User: What surface does my nanobody cover on its target, an Actinomycetes polyketide cyclase/dehydrase?

Target: MKNTASESRHISTHIDRPAKAVYDYASTPSNLPQWAHGLGTSIAEIDGQWIADSSPLGRVVVAFAPENEFGVLDHDVTLPSGETVYNPVRVIADGSGCEVVFTLRRQPDMSDEDFQRDTDAVTRDLATLKQVMERAY

Starting nanobody: ELQLVESGGGLVQAGGSLTVSCAASGRLSSRFSLGWSRQAPGKERELVAVIYTKGETDYADTVKGRFTISRDNAKNTLYLQMNSLKPEDTAMYYCAAHPFSSAGQNYWGQGTQVTVSG

Predicted structure:
Amino acid sequence: MKNTASESRHISTHIDRPAKAVYDYASTPSNLPQWAHGLGTSIAEIDGQWIADSSPLGRVVVAFAPENEFGVLDHDVTLPSGETVYNPVRVIADGSGCEVVFTLRRQPDMSDEDFQRDTDAVTRDLATLKQVMERAY
Amino acid sequence: ELQLVESGGGLVQAGGSLTVSCAASGRLSSRFSLGWSRQAPGKERELVAVIYTKGETDYADTVKGRFTISRDNAKNTLYLQMNSLKPEDTAMYYCAAHPFSSAGQNYWGQGTQVTVSG
């Protein structure tokens, strides 16, 4: 079997708040616009699906893993083209705080510049999540 | 960081034609969806035309048959050919790009004004 999976980059941040609190906030889709910059400015539940309005280029569907006690924030983003991107994300207890790990995967055809652009965007998103959690809680 | 700059807007009489262009400061790979949106005064921004990552195009009903979106990858440029223009096409026209990637970041141009008199 030909393996077309690409390299992965694990991007993490430490948040000085309990893992449960961070998980609860981040797993709530209506909170996504507050920290996930790539999902546009709004998200709404329509017919049992969470739809982010990433205008002007159309709407995306965000589907999280089922609610769980293991810190799993894995989610699929389905683009208007019908293509789906899987994002493995974990919230891992670390003393009285936690570590959030986003596993970024290079898509086939992605240049080093494109991959670094995504790395920077994820790094910014995780930094925003840290700021939101540590300021509010 | 990818930057998008629109040009080619201006004043045109109803029934006329105009092409607007969007130049990118970096490579627009096939992994970008590219599009045009417009915003008239006092109205919400609306999608006008899009080229998806697989090359399929789609248009707003209000412009279908009159507008054509195209791209020139060698020049990193997106175009919108507008024919049979109507006064209601008057708007600021914005170029946009969305990479197919985990982060999904949108890129926007600053806009070019199209005014249709008549």
């Amino acid at each position: 079997m030909k393996n077309t999976a690409s390299e992965s980059r694990h991007i993490s941040t430490h948040i000085d708040r309990p893992a449960k609190a961070v998980y609860d906030y981040a797993s709530t889709p209506s909170n996504l616009p507050q920290w996930a910059h790539g999902l546009g400015t709004s998200i709404a539940e329509i017919d049992g699906q969470w739809i982010a309005d990433s205008s002007p280029l159309g709407r995306v569907v965000v589907a999280f893993a089922p609610e769980n006690e293991f810190g799993v924030l894995d989610h699929d983003v389905t683009l208007p083209s019908g293509e789906t991107v899987y994002n493995p994300v974990r919230v891992i207890a670390d003393g009285s705080g936690c570590e959030v790990v986003f596993t970024l995967r290079r898509q086939p055809d992605m240049s080093d510049e494109d991959f670094q652009r995504d790395t920077d965007a994820v790094t910014r998103d995780l930094a925003t999540l840290k700021q939101v959690m540590e300021r509010a809680y | 960081e990818l930057q998008l700059v629109e040009s080619g807007g201006g004043l045109v009489q109803a029934g006329g034609s105009l092409t607007v262009s969007c130049a990118a400061s970096g490579r627009l790979s096939s992994r970008f969806s590219l599009g045009w949106s417009r915003q008239a005064p006092g109205k919400e921004r609306e999608l006008v035309a899009v080229i998806y990552t697989k090359g399929e195009t789609d248009y707003a009903d209000t412009v279908k048959g009159r507008f054509t979106i195209s791209r020139d990858n060698a020049k990193n440029t997106l175009y919108l050919q507008m024919n049979s223009l109507k006064p209601e096409d008057t708007a600021m026209y914005y170029c946009a790009a969305h990479p197919f990637s985990s982060a999904g970041q949108n890129y926007w141009g600053q806009g070019t004004q199209v005014t249709v008199s008549g």

Expert: It covers loops, strands and a helix that mix hydrophobic side chains with charged, mostly acidic ones. Every structure here, and every gain, loss or tie, is computed rather than measured. Numbering is sequential along each chain, with no antibody scheme. Each variant is compared with the parent sequence, the best design up to that point.

User: Binder P99, in CDR3, has no stable target contact. Does P99->F make a better binder?

Expert: Yes, a far better one, by prediction. F99 lies against target D114, R117 and D118, so the ring probably covers helix surface that proline leaves bare. Binder S102 also gains hydrogen bonds to target N87 and D118. This becomes the parent sequence.

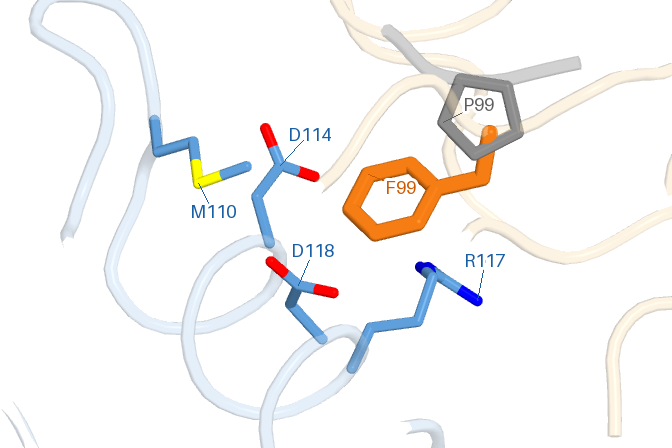
P99->F beside target M110, D114, R117 and D118, with the old side chain gray, the new orange and target residues blue. Only one of the repeated predictions is pictured each time, with dashes for its possible hydrogen bonds; some don't hold up in repeat predictions, and the text doesn't count them.

User: In CDR1, S30 grazes target D109 and F32 rests on target R117, which CDR3's Y107 brushes. How would affinity compare with S30->Y, F32->E and Y107->E?

Expert: Predicted affinity is lower, so the parent sequence stays. Y30 meets target D109 and S111, E32 hydrogen-bonds to target S81, and E107 pairs with target R117. However, binder R31 leaves target Q107 and D109 for D114, approaching the like-charged R117. That rearrangement may outweigh the new contacts.

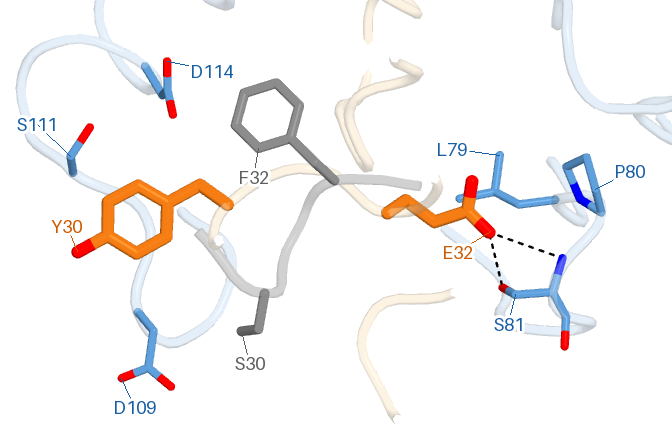
F32->E and S30->Y near target L79, S81, D109 and S111, with the old binder overlaid on the new pose.

User: F99 contacts target D114, R117 and D118. Where does F99->K belong: stronger, weaker or unchanged?

Expert: Weaker, as modelled. Lysine touches target D114 and forms a salt bridge with D118, but no longer packs against R117. Even beside acidic residues, a broad ring seems worth more than a complementary charge.

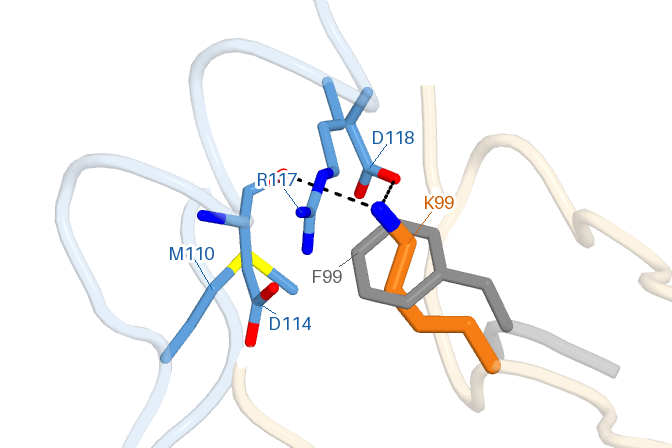
F99->K beside target M110, D114, R117 and D118.

User: F32 and F99 lean on the target helix, while binder S102 hydrogen-bonds to target N87 and D118 and touches target F102. Which way do F32->L, F99->L and S102->F shift affinity?

Expert: Sharply downward, in the prediction. Binder L32 has no lasting contact, and L99 keeps only target D118. The new phenylalanine reaches target residues including W35, A36 and H75, but serine's hydrogen bonds disappear. Lost bonds and lost aromatic packing could both contribute.

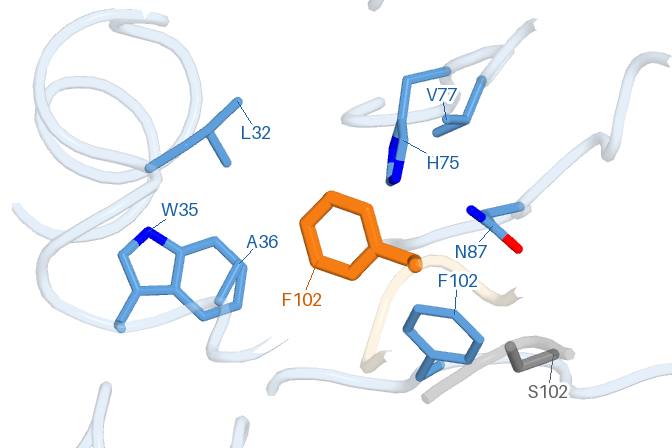
S102->F among target W35, A36, H75, N87 and F102, with the old binder overlaid on the new pose.

User: CDR3's H98 sits against target L57. Could H98->Q boost binding?

Expert: Yes, binding is expected to improve, and Q98 is carried forward. It keeps the contact with target L57, while binder F100 trades target E83 and T84 for G38 and L39. The flexible glutamine may let the loop settle more comfortably.

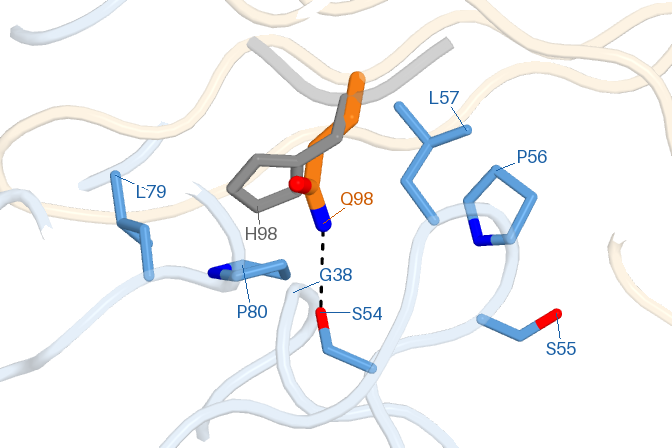
H98->Q near target G38, S55, P56 and L57.

User: In CDR3, S101 hydrogen-bonds to target D118, S102 bonds to target N87 and D118, and G104 skims target H37, G38 and A121. Do S101->G, S102->G and G104->L weaken binding?

Expert: No, they strengthen predicted binding, and all three join the parent sequence. G101 makes only light contact, G102 keeps the backbone bonds to target N87 and D118, and the leucine packs against target G38 and V60. The glycines may ease a tight turn while leucine adds hydrophobic contact, but their contributions cannot be separated.

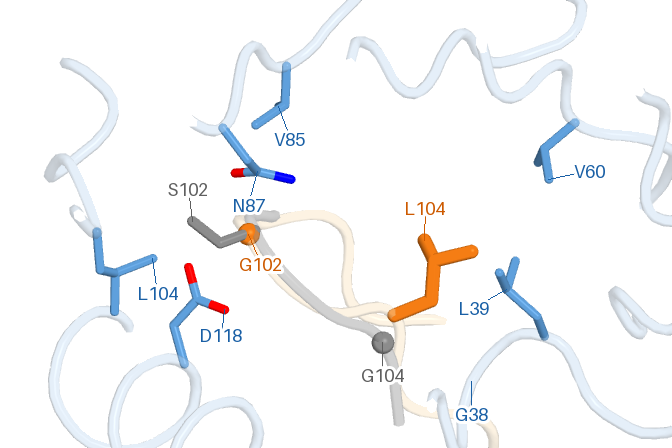
S102->G and G104->L near target G38, V60, N87 and D118.

User: CDR2's Y52 rests on target P80 and S81. Does Y52->I improve the binder?

Expert: No, it is predicted to be about the same, so Y52 stays. Isoleucine touches the same residues, suggesting that this target loop does not require an aromatic partner.

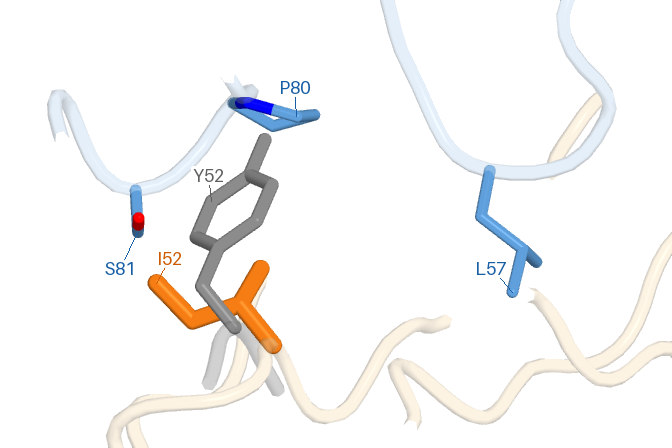
Y52->I beside target L57, P80 and S81.

User: CDR1's S33 only brushes target L57 and L79. Imagine a variant differing by S33->D alone. How would its affinity compare?

Expert: Computed affinity is comparable, and S33 stays. Aspartate just grazes target L57 and S81, so its charge probably finds no useful partner.

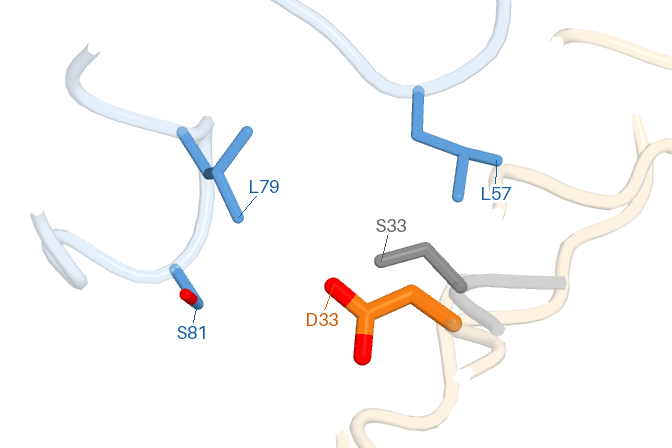
S33->D near target L57, L79 and S81.

User: Binder F100 covers target V77, L79, E83, T84 and V85, while S30 and Y107 skim target D109 and R117, respectively. Is a variant with S30->N, F100->I and Y107->E stronger, weaker or unchanged?

Expert: Stronger, by prediction, and it becomes the parent sequence. I100 packs against target L79, which binder L104 now reaches too. N30 and E107 have no persistent contacts. A smaller residue at 100 may let the loop fit closer, though the contacts do not clearly explain the gain.

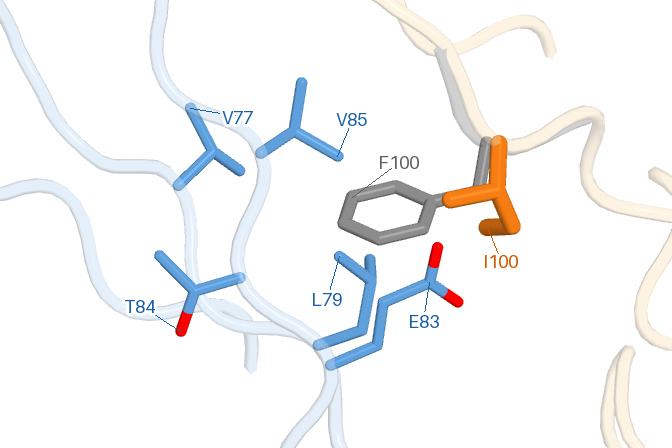
F100->I beside target V77, L79, E83, T84 and V85.

User: S33 grazes target L57, F99 covers target M110, D114, R117 and D118, and G102's backbone bonds to target N87 and D118. Which way does affinity move with S33->D, F99->L and G102->A?

Expert: Downward, as modelled. L99 loses target M110 and D118, while A102 touches target F102 but loses the bond to target N87. Since S33->D alone looks neutral in an earlier parent sequence, the CDR3 substitutions are the likelier causes.

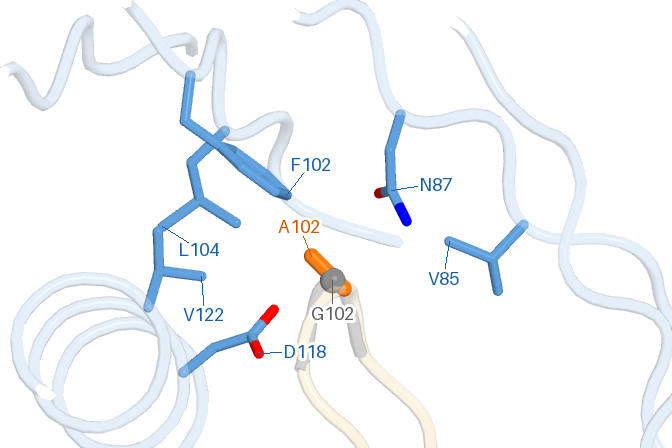
G102->A near target N87, F102 and D118.

User: Next to F99 and G102, binder A103 touches target A121 and V122 and bonds through its backbone to target D118. Could F99->L, G102->Y and A103->V boost binding?

Expert: No, predicted binding falls steeply. V103 keeps alanine's contacts, but L99 again covers less of the target. Y102 reaches target F102, L104 and R105 while losing the backbone bond to target N87. Its bulk may displace the loop, compounding the lost ring at 99.

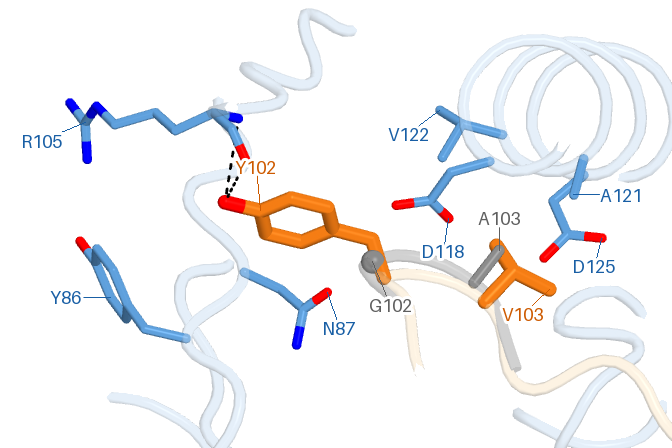
G102->Y and A103->V near target N87, R105, D118, A121 and V122.

User: CDR1's S29 hydrogen-bonds to target D114. Does S29->T weaken binding?

Expert: No, modelled binding looks unaffected, and S29 stays. Threonine keeps the bond and adds packing against target D114, apparently to little effect.

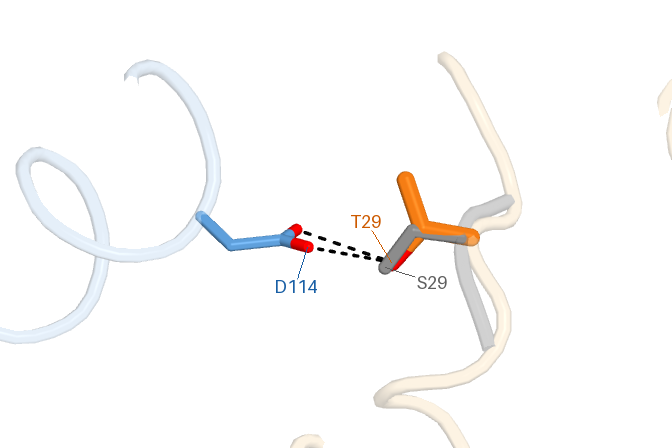
S29->T beside target D114.

User: CDR2's T53 hydrogen-bonds to target E83, and G102 to target N87 and D118. CDR3's N106 bonds to the backbone of target G38 and touches target P56. Do T53->I, G102->N and N106->F make a better binder?

Expert: No, a worse one is predicted. N102 keeps the backbone bonds and adds bonds to target R105 and D118. I53 and F106 lose their predecessors' hydrogen bonds, although F106 lies against target G38, G40 and P56. Those polar losses, or crowding at 102, may be responsible.

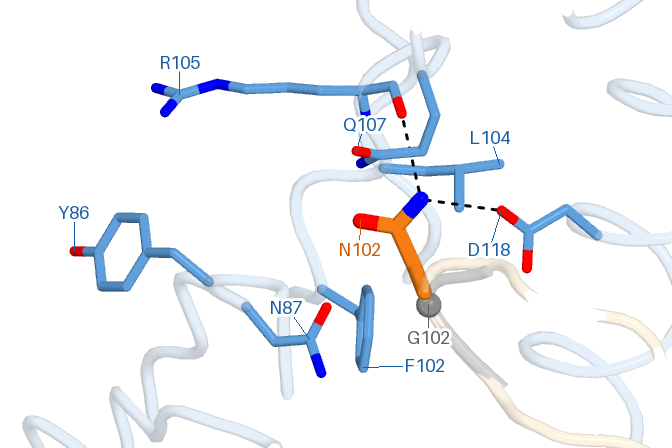
G102->N near target N87, F102, L104, R105 and D118.

User: Binder I100 contacts target L79. How would a variant with only I100->V compare?

Expert: Expected affinity is roughly unchanged, and I100 stays. Valine still reaches target L79, so either branched hydrophobic side chain seems sufficient.

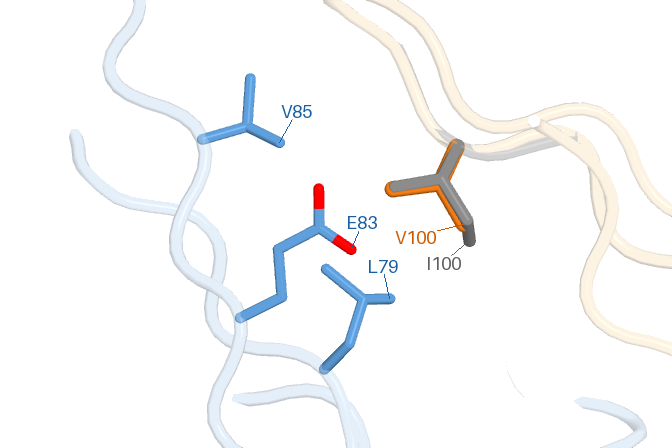
I100->V beside target L79, E83 and V85.

User: In the current parent sequence, Q98 touches target L57 and hydrogen-bonds to target S55. Is Q98->L stronger, weaker or no different?

Expert: Weaker, by prediction. Leucine retains target L57 but cannot make the side-chain bond to S55. Binder V50, Y52 and N106 also lose contacts, suggesting that glutamine's amide helps seat the surrounding interface.

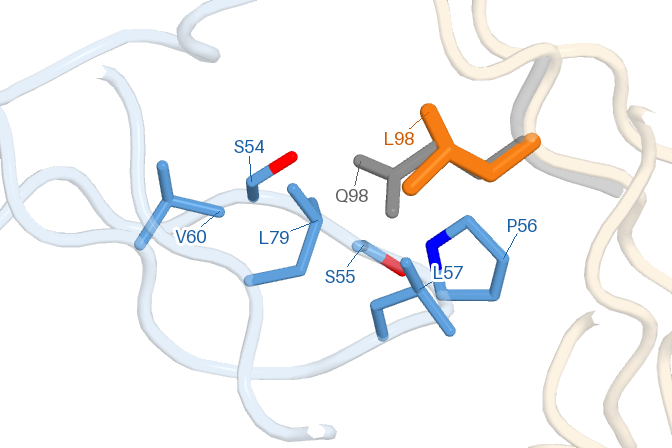
Q98->L near target S55, P56 and L57.

User: Binder N30 has no lasting target contact. Which way does reverting it, N30->S, shift affinity?

Expert: Neither way appreciably, as computed, so N30 stays. Serine merely skims target D109. This suggests that the gain accompanying S30->N comes from F100->I, Y107->E or both.

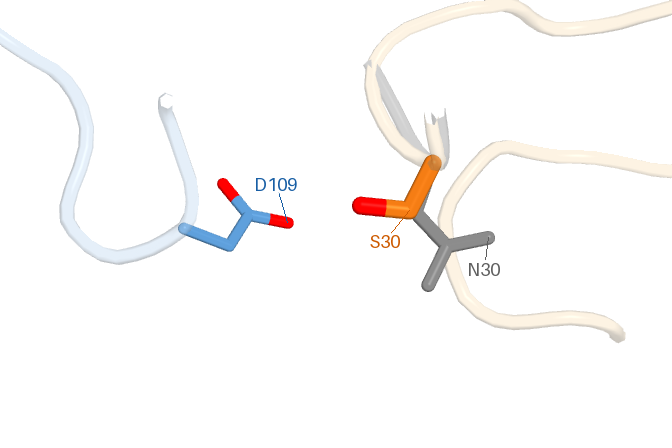
N30->S beside target D109.

User: CDR1's R31 forms a salt bridge with target E83 and touches target Q107, M110 and D114. T53 also bonds to target E83, and I100 meets target L79. Could R31->H, T53->H and I100->H boost binding?

Expert: No, they are expected to reduce it. H53 and H100 hydrogen-bond to target E83, and binder K54 gains a salt bridge there, but H31 keeps only target M110. Losing arginine's reach and charge plausibly costs more than the new bonds return.

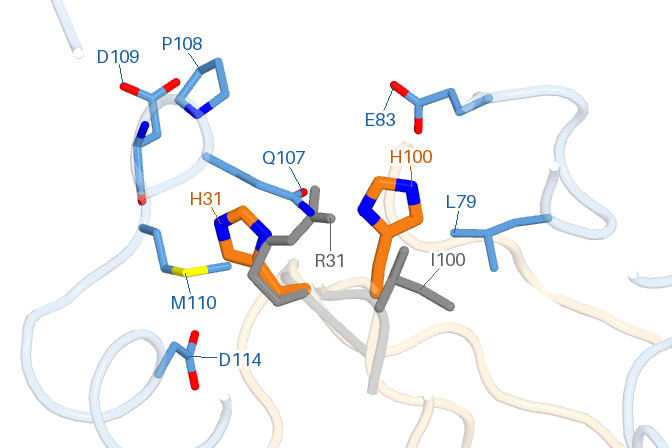
R31->H and I100->H near target L79, E83, Q107, M110 and D114.

User: Y52 rests on target P80 and S81, nearby K54 has no steady partner, and F99 spans target M110, D114, R117 and D118. Do Y52->L, K54->R and F99->Y weaken binding?

Expert: Yes, greatly, in the prediction. L52 loses target P80, and R54 remains unengaged. Y99 bonds to the backbone of target D114 but loses target M110. Its hydroxyl may shift the ring unfavorably, though this variant does not isolate that effect.

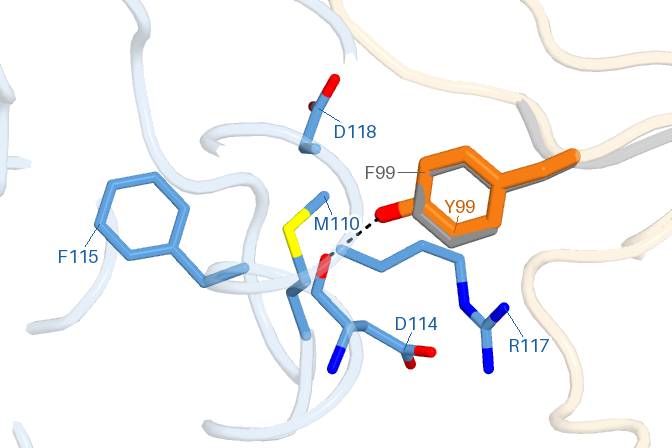
F99->Y beside target M110, D114, F115, R117 and D118.

User: Which design ranks highest overall?

Expert: The one carrying S30->N, H98->Q, P99->F, F100->I, S101->G, S102->G, G104->L and Y107->E. It is predicted to bind far better than the start, with a confidently modelled interface.

Its sequence: ELQLVESGGGLVQAGGSLTVSCAASGRLSNRFSLGWSRQAPGKERELVAVIYTKGETDYADTVKGRFTISRDNAKNTLYLQMNSLKPEDTAMYYCAAQFIGGALQNEWGQGTQVTVSG

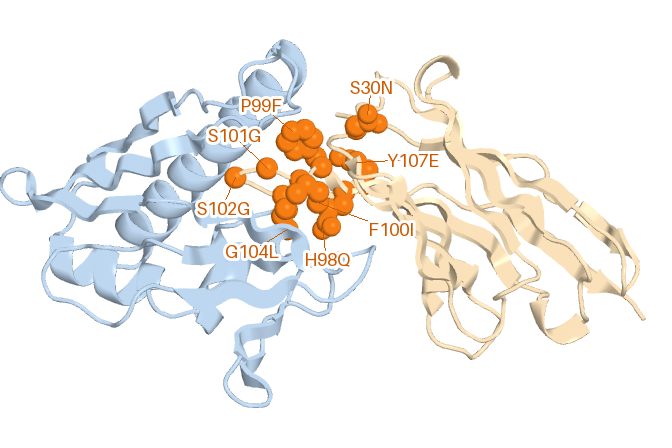
The whole final complex, with the target pale blue, the binder pale orange and side chains that differ from the start as orange spheres.

User: What does this target want from a binder?

Expert: The predictions favor an interface led by CDR3. The clearest preferences are phenylalanine at 99, against target M110 and the helix, and glutamine at 98, beside target S55 and L57. Isoleucine or valine at 100 suits target L79. Glycines at 101 and 102 and leucine at 104 are favored as a group, with the loop's backbone bonded to target N87 and D118. Binder R31, T53 and N106 supply polar contacts that appear worth keeping, though that evidence comes from combined substitutions. Positions 29, 30, 33 and 52 tolerate the single changes tried.

The predictions disfavor lysine at 99 and leucine at 98. Every combination that replaces F99 or enlarges G102 also fares worse, even when it adds contacts, so they favor keeping that ring in place and the neighboring turn small.